# A nanobody against the helical face of an LXG domain

The surface covered by this nanobody was mostly helical, a stretch of leucine, isoleucine and valine side chains interspersed with polar residues and adjoining a short loop. It belonged to the LXG domain of a WXG superfamily protein from Butyrivibrio. All structures and binding effects described here were computed, and none was tested by experiment.

Target sequence: MISNELKGELQNEIKILYQNYEQEAIKAYMPLIKALTNAVLPYTATGGKEIQNIIQGIQNGVEAYKHTDIIGMADALATALININERQWKV

Starting nanobody: QVQLVESGGGVVQPGRSLRLSCAASGSTFSIYVMGWYRQAPGKQRELVASINSASGRANYADSVKGRFTISRDNSKNTMYLQMNSLKPEDTAVYYCYAYSLEAVLGDTEIIVLYWGQGTQVTVSS

Computed backbone of the complex, before any changes:
Amino acid sequence: MISNELKGELQNEIKILYQNYEQEAIKAYMPLIKALTNAVLPYTATGGKEIQNIIQGIQNGVEAYKHTDIIGMADALATALININERQWKV
Amino acid sequence: QVQLVESGGGVVQPGRSLRLSCAASGSTFSIYVMGWYRQAPGKQRELVASINSASGRANYADSVKGRFTISRDNSKNTMYLQMNSLKPEDTAVYYCYAYSLEAVLGDTEIIVLYWGQGTQVTVSS
């Protein structure tokens, strides 16, 4: 399960990215991607569409980050967060 | 960095068997899960089976348990799906996939998802 703390961090990062292109939000992005990756790892073998969507979001987010696509970075995390909330996952 | 090539699909009668193969090449060292999804016309892609590279533990969708078996031959970097007692409901394009844990932008590791091209399985009388 993704912790409530990580969910809160994702929500805050998405908000900051959409609001003002803050350099601190950009600097926090890849550490948050790493944290999300680690949290999802245990569910990949058994996960279905929701897990696949989160993984695609992570990959899309990294591509957006490489191109300094701030809206794409925020969109990628928002998509991941929606999929985190839709279903209970098995290990 | 990873290429996946499926083979073994075809048209068969209900009750018969097929064996799908997925050959992995490239930087396969970081692959930690391989498996199969399938997509029937008008339906969402669904997980069929997966296998953990380290433990060899397999997982299956309820609809295929007892009929399908996933396995891996590490010496050939090839994964197999043995599909027995095939039903018309198994008709779909079957996609091999792999999850790899890869470093990006220095030393940040993320999960990377690779897909094969798909192979058609048609179960029809």

Residues are numbered sequentially along each chain, without an antibody numbering scheme. The binder's CDR3 loop lay across the target's helices, while CDR1, CDR2 and part of the framework met the region from target Leu41 to Thr46. Each trial made one replacement in the template, meaning the best design so far, and was judged against it.

## 1. Ile110Tyr

With Ile110Tyr, predicted binding suffered. The original CDR3 isoleucine rested against target Ile58 and Val62. Tyrosine kept those partners, but binder Leu105 lost touch with target Lys66, suggesting that the larger ring disturbed the neighbouring part of the loop.

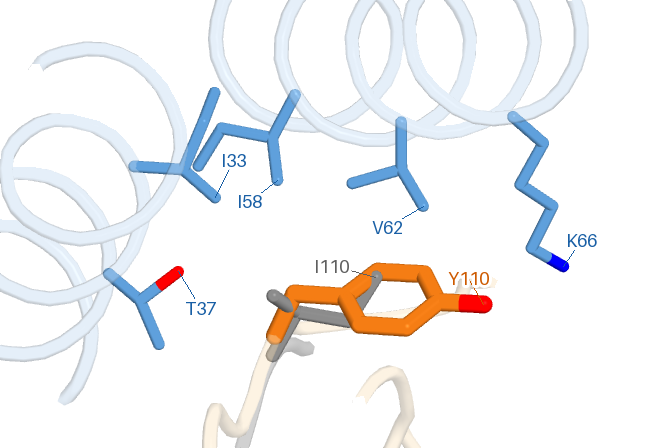
Ile110Tyr near target Ile58, Val62 and Lys66, with the old side chain gray, the new one orange and target residues blue. The close-ups each come from a single predicted structure, whose polar contacts are dashed; the text follows the consensus of the predictions, so the two can differ.

## 2. Leu113Phe

For the Leu113Phe variant, computed affinity declined sharply. This CDR3 leucine touched target Gln52 and hydrogen-bonded through its backbone to target Gln59. Phenylalanine yielded no reliable bound arrangement, perhaps because its rigid ring could not fit while the backbone stayed in place.

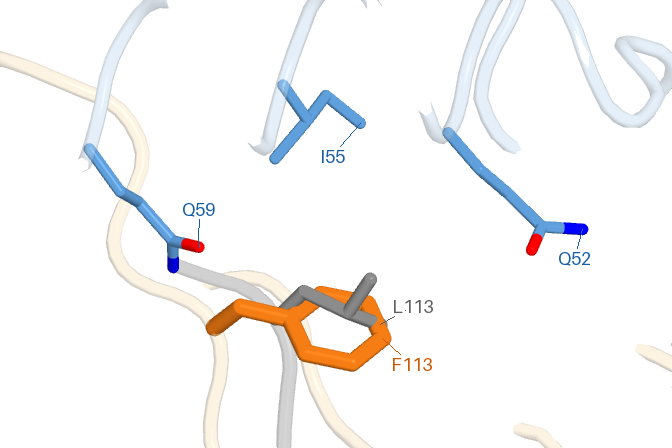
Leu113Phe beside target Gln52, Ile55 and Gln59.

## 3. Ile110Gly

With Ile110Gly installed, the nanobody was predicted to be a far inferior binder. Glycine removed the side chain that had covered target Ile58 and Val62, and the complex could no longer be modelled with confidence. Lost hydrophobic contact and a more flexible CDR3 were both plausible causes.

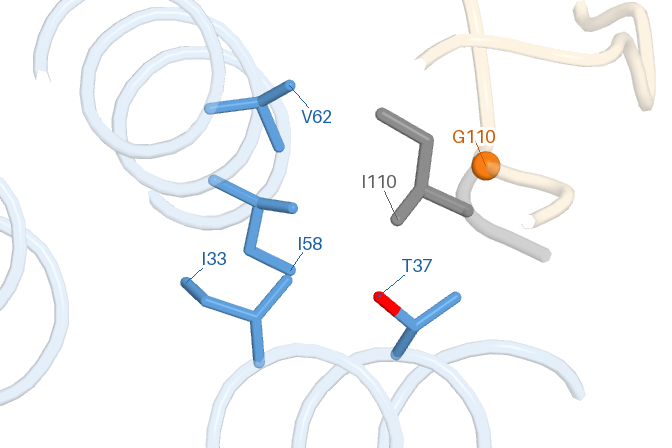
Ile110Gly with target Ile33, Thr37, Ile58 and Val62.

## 4. Val112Ile

The Val112Ile variant showed essentially unchanged predicted binding. Either side chain at this CDR3 position leaned on target Gln59, and the extra carbon found no new partner. The template kept valine.

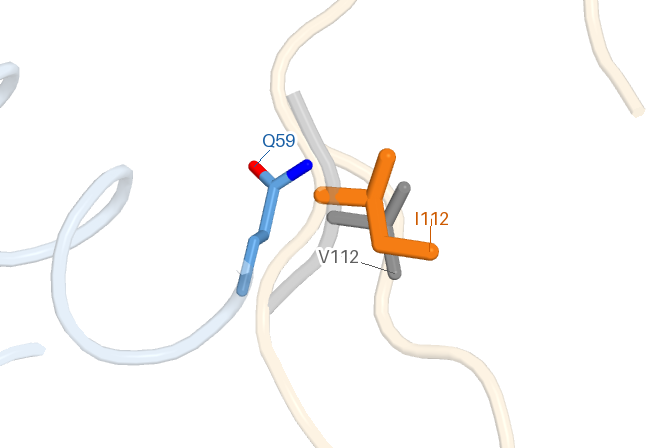
Val112Ile next to target Gln59.

## 5. Tyr99Arg

For Tyr99Arg, the prediction was much weaker binding than the template's. The tyrosine, near the start of CDR3, lay against target Thr44 and Ile55, whereas the arginine variant had no dependable placement. A flexible, charged side chain probably made a poor substitute for a broad ring on this uncharged patch.

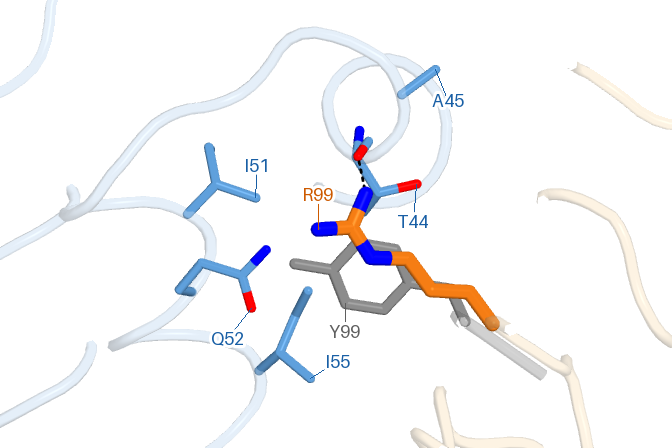
Tyr99Arg among target Thr44, Ala45, Ile51, Gln52 and Ile55.

## 6. Tyr99His

With Tyr99His, the modelled interface bound worse. Histidine still reached target Thr44 and Ile55, so the contacts alone did not explain the decline. Its smaller, more polar ring may have covered them less effectively.

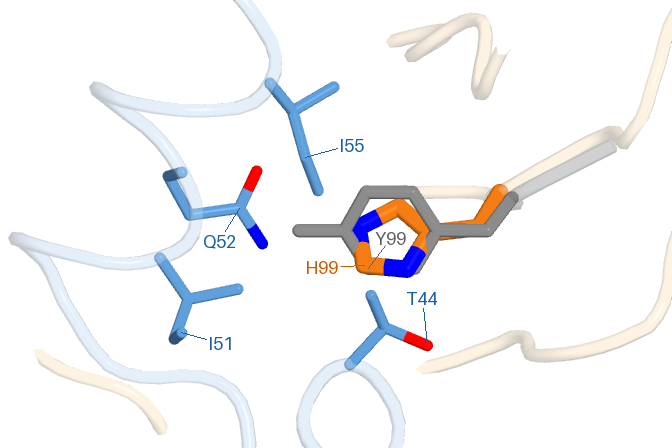
Tyr99His with target Thr44, Ile51, Gln52 and Ile55.

## 7. Ile110His

In the case of Ile110His, expected binding suffered badly. No trustworthy complex emerged to show what became of the contacts with target Ile58 and Val62. Those hydrocarbon side chains offer no hydrogen-bonding partners, which probably made a polar ring costly to bury there.

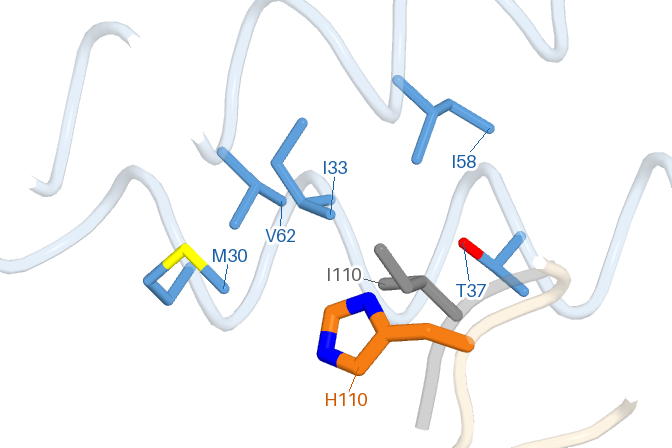
Ile110His laid onto the template's pose, near target Ile33, Ile58 and Val62.

## 8. Ile111Tyr

For the Ile111Tyr variant, predicted affinity fell steeply. The CDR3 isoleucine nestled among target Thr37, Leu41 and Ile55, but with tyrosine the binder's position became uncertain. The space between these helical residues was probably ill suited to a long, hydroxyl-tipped ring.

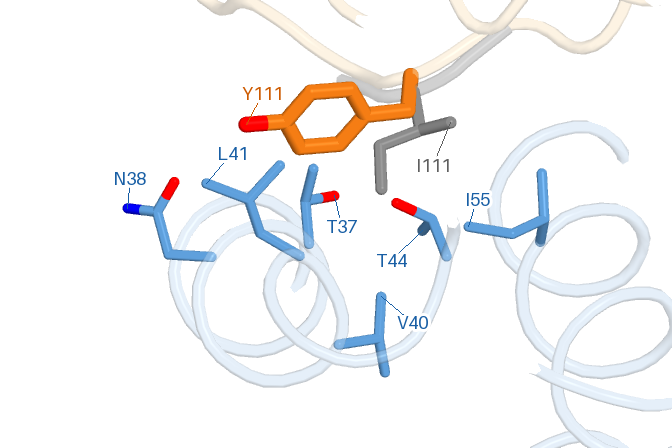
Ile111Tyr among target Thr37, Leu41, Thr44 and Ile55.

## 9. Ile110Arg

Carrying Ile110Arg, the nanobody was expected to be a much poorer binder. It could not be placed reliably on the target. Keeping the old arrangement would presumably have drawn a charge out of water and toward target Ile58 and Val62, where isoleucine had offered a matching nonpolar surface.

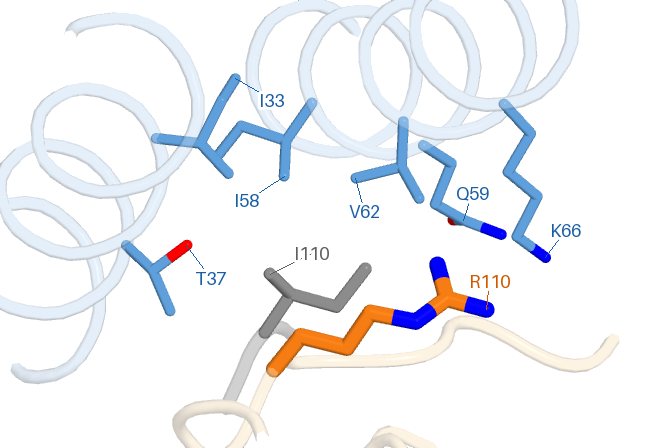
Ile110Arg superimposed on the template's pose, with target Ile58, Gln59, Val62 and Lys66.

## 10. Ile110Asn

The Ile110Asn variant showed greatly reduced computed binding, again without a convincing bound structure. Asparagine is not much smaller than isoleucine, so the result suggested that covering target Ile58 and Val62 took nonpolar character as well as bulk.

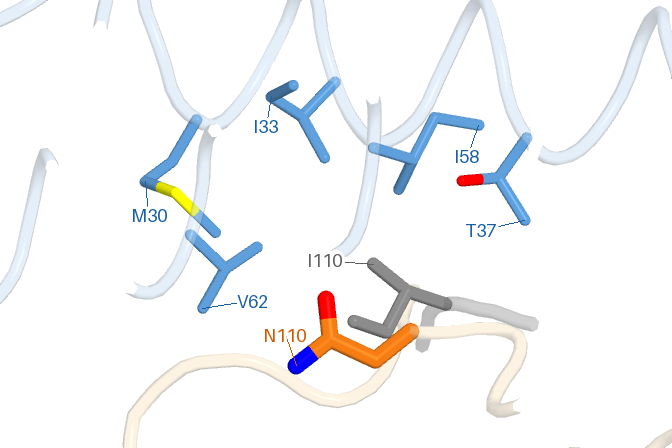
Ile110Asn overlaid on the template's pose, near target Thr37, Ile58 and Val62.

## 11. Tyr32His

For Tyr32His, the prediction was improved binding relative to the template. In CDR1, tyrosine had pressed against target Leu41 and Thr44 and hydrogen-bonded to the latter. Histidine preserved the Leu41 contact and the hydrogen bond, although it no longer packed against Thr44.

The contacts did not account for the gain, but a compact ring may have made the same bond more comfortably. The His32 design became the template.

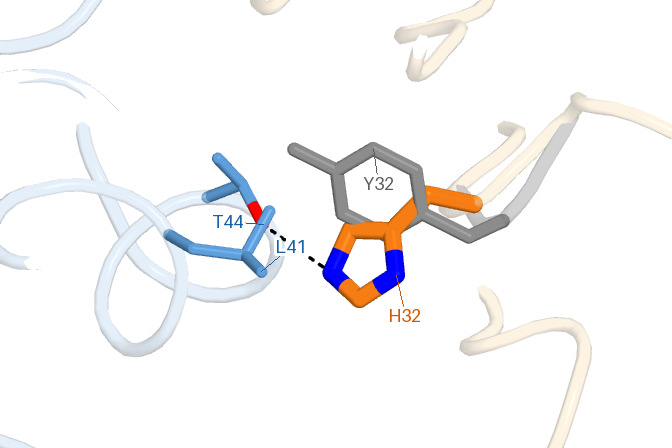
Tyr32His beside target Leu41 and Thr44.

## 12. Tyr99Asn

With Tyr99Asn, the interface was predicted to bind less well. Asparagine only grazed target Thr44 and Ile55, which tyrosine had covered. The binder's framework Tyr37 gained packing against target Gln52, but this apparently did not make up for the missing ring.

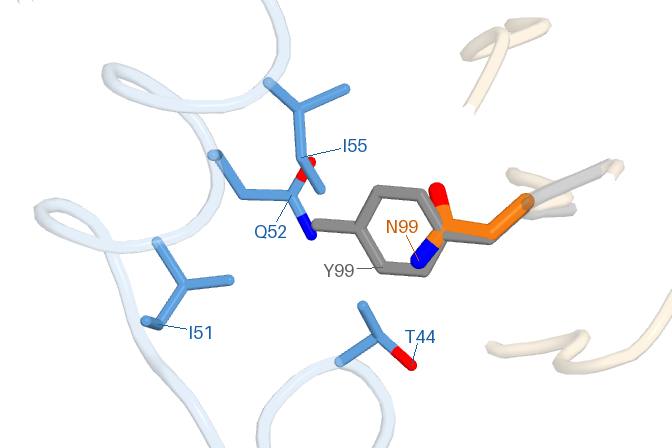
Tyr99Asn with target Thr44, Ile51, Gln52 and Ile55.

## 13. Ile110Leu

With Ile110Leu, computed binding suffered. In the current template, Ile110 touched target Gln59 as well as Ile58 and Val62. Leucine retained only Val62, and binder Val104 lost its own contact with that residue. Because leucine and isoleucine differ only in branching, shape seemed to matter here alongside hydrophobicity.

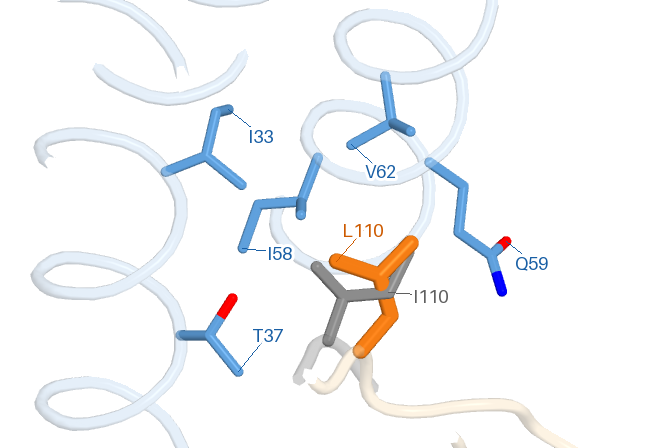
Ile110Leu near target Ile58, Gln59 and Val62.

## 14. Ile110Thr

For the Ile110Thr variant, modelled affinity declined greatly. Threonine held on to target Val62 but gave up Ile58 and Gln59. Elsewhere, binder Leu105 parted from target Lys66, binder Ile111 parted from target Leu41, and binder Tyr37 lost a hydrogen bond to target Gln52. Threonine branches as isoleucine does, but it was apparently too short and polar to keep the binder seated.

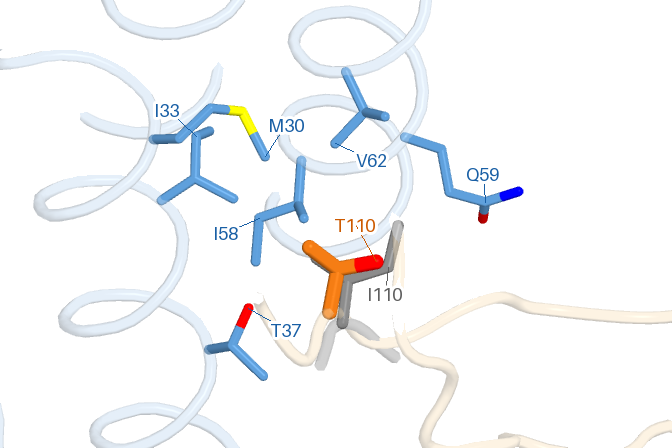
Ile110Thr with target Ile33, Ile58, Gln59 and Val62.

## 15. Leu105Gly

With Leu105Gly installed, the nanobody was predicted to be a roughly equivalent binder. The CDR3 leucine had touched target Met30, Tyr65 and Lys66, while glycine made no lasting contact. Binder Thr108 also left target Met30, and the hydrogen bond from binder Tyr37 to target Gln52 disappeared.

In exchange, binder Asp107 formed a salt bridge with target Lys34, and binder His32 settled against target Thr44. These gains may have offset the losses, or leucine may have contributed little to begin with. The template kept Leu105.

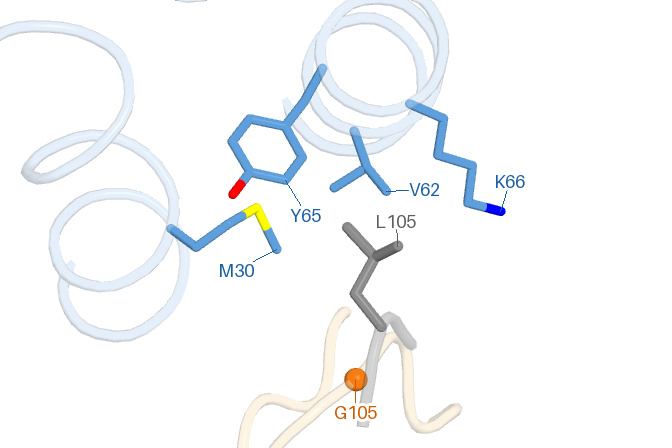
Leu105Gly near target Met30, Val62, Tyr65 and Lys66.

## 16. Leu105Arg

The Leu105Arg variant showed reduced predicted binding. Arginine stayed on target Tyr65 but lost Met30 and Lys66. Since glycine had been tolerated, lost packing was an incomplete explanation. Arginine brought no compensating contacts, and its positive charge may have been unwelcome near target Lys66.

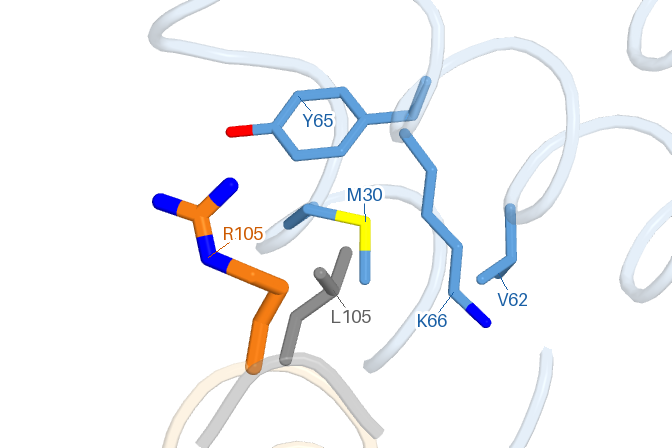
Leu105Arg with target Met30, Val62, Tyr65 and Lys66.

## 17. Ile111Leu

For Ile111Leu, the prediction was stronger binding than the template's. Leucine met the same target residues as isoleucine, namely Thr37, Leu41 and Ile55, and binder His32 gained packing against target Thr44. Moving the branch point farther from the backbone may have let both side chains sit more snugly.

The same exchange had been unfavourable at binder position 110, a reminder that a conservative replacement depends on its surroundings. Leu111 joined His32 in the template.

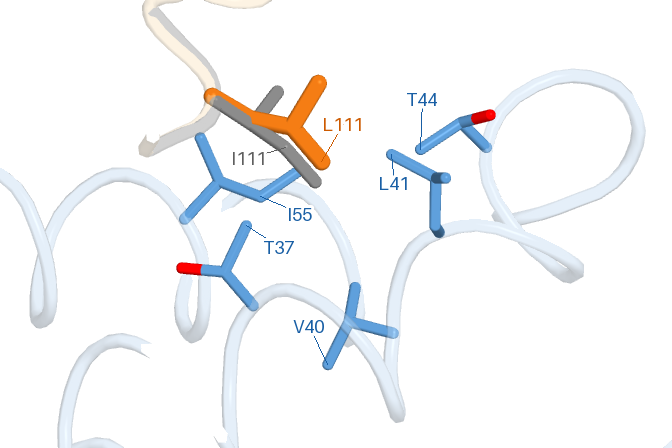
Ile111Leu among target Thr37, Val40, Leu41, Thr44 and Ile55.

## 18. Glu109Pro

With Glu109Pro, the modelled interface bound about as well as before. The CDR3 glutamate had scarcely reached target Thr37. With proline, the backbone hydrogen-bonded to that residue and the position also touched target Lys34. The added contacts brought no clear benefit, and the replacement was not carried forward.

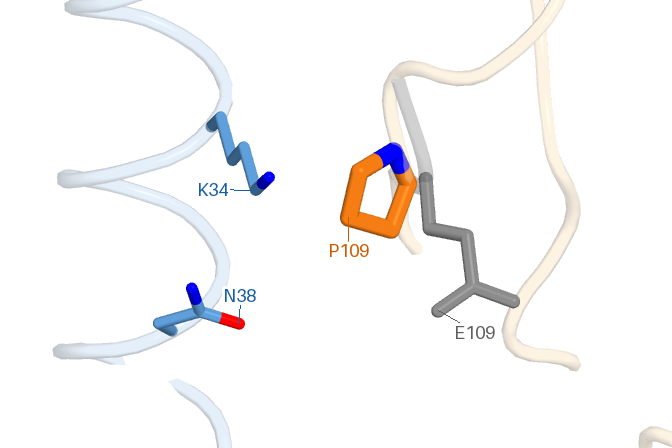
Glu109Pro beside target Lys34 and Asn38.

## The resulting design

The best design combined Tyr32His and Ile111Leu. It was predicted to bind far better than the starting nanobody, although confidence in its modelled interface was only moderate.

Final nanobody: QVQLVESGGGVVQPGRSLRLSCAASGSTFSIHVMGWYRQAPGKQRELVASINSASGRANYADSVKGRFTISRDNSKNTMYLQMNSLKPEDTAVYYCYAYSLEAVLGDTEILVLYWGQGTQVTVSS

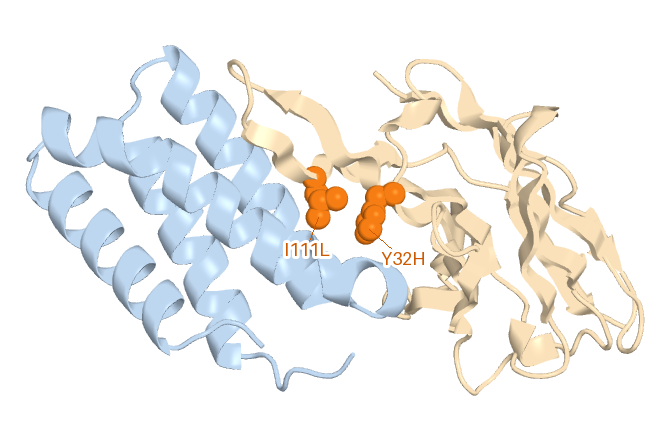
The whole final complex, with the target pale blue, the binder pale orange and the side chains from Tyr32His and Ile111Leu as orange spheres.

## What the target asked of a binder

The predictions favoured a closely fitted, nonpolar CDR3 against the target's helices. Binder position 110 did best with isoleucine over target Ile58 and Val62, position 111 with leucine among target Thr37, Leu41 and Ile55, and position 99 with tyrosine against target Thr44 and Ile55. Leucine was preferred to phenylalanine at binder position 113, where the backbone bonded to target Gln59.

In CDR1, the predictions favoured histidine at position 32, touching target Leu41 and hydrogen-bonding to Thr44. Binder Tyr37, Ser50 and Asn59 supplied further hydrogen bonds in the final model, but their importance went untested. There was some freedom in CDR3, where Gly105, Pro109 and Ile112 were each tolerated.

The models argued against arginine at binder positions 99, 105 and 110, against the aromatic rings tried at 110, 111 and 113, and against smaller polar residues at 99 and 110. At position 110, even a change in branching lowered predicted binding, so both the shape and the nonpolar character of isoleucine appeared worth preserving.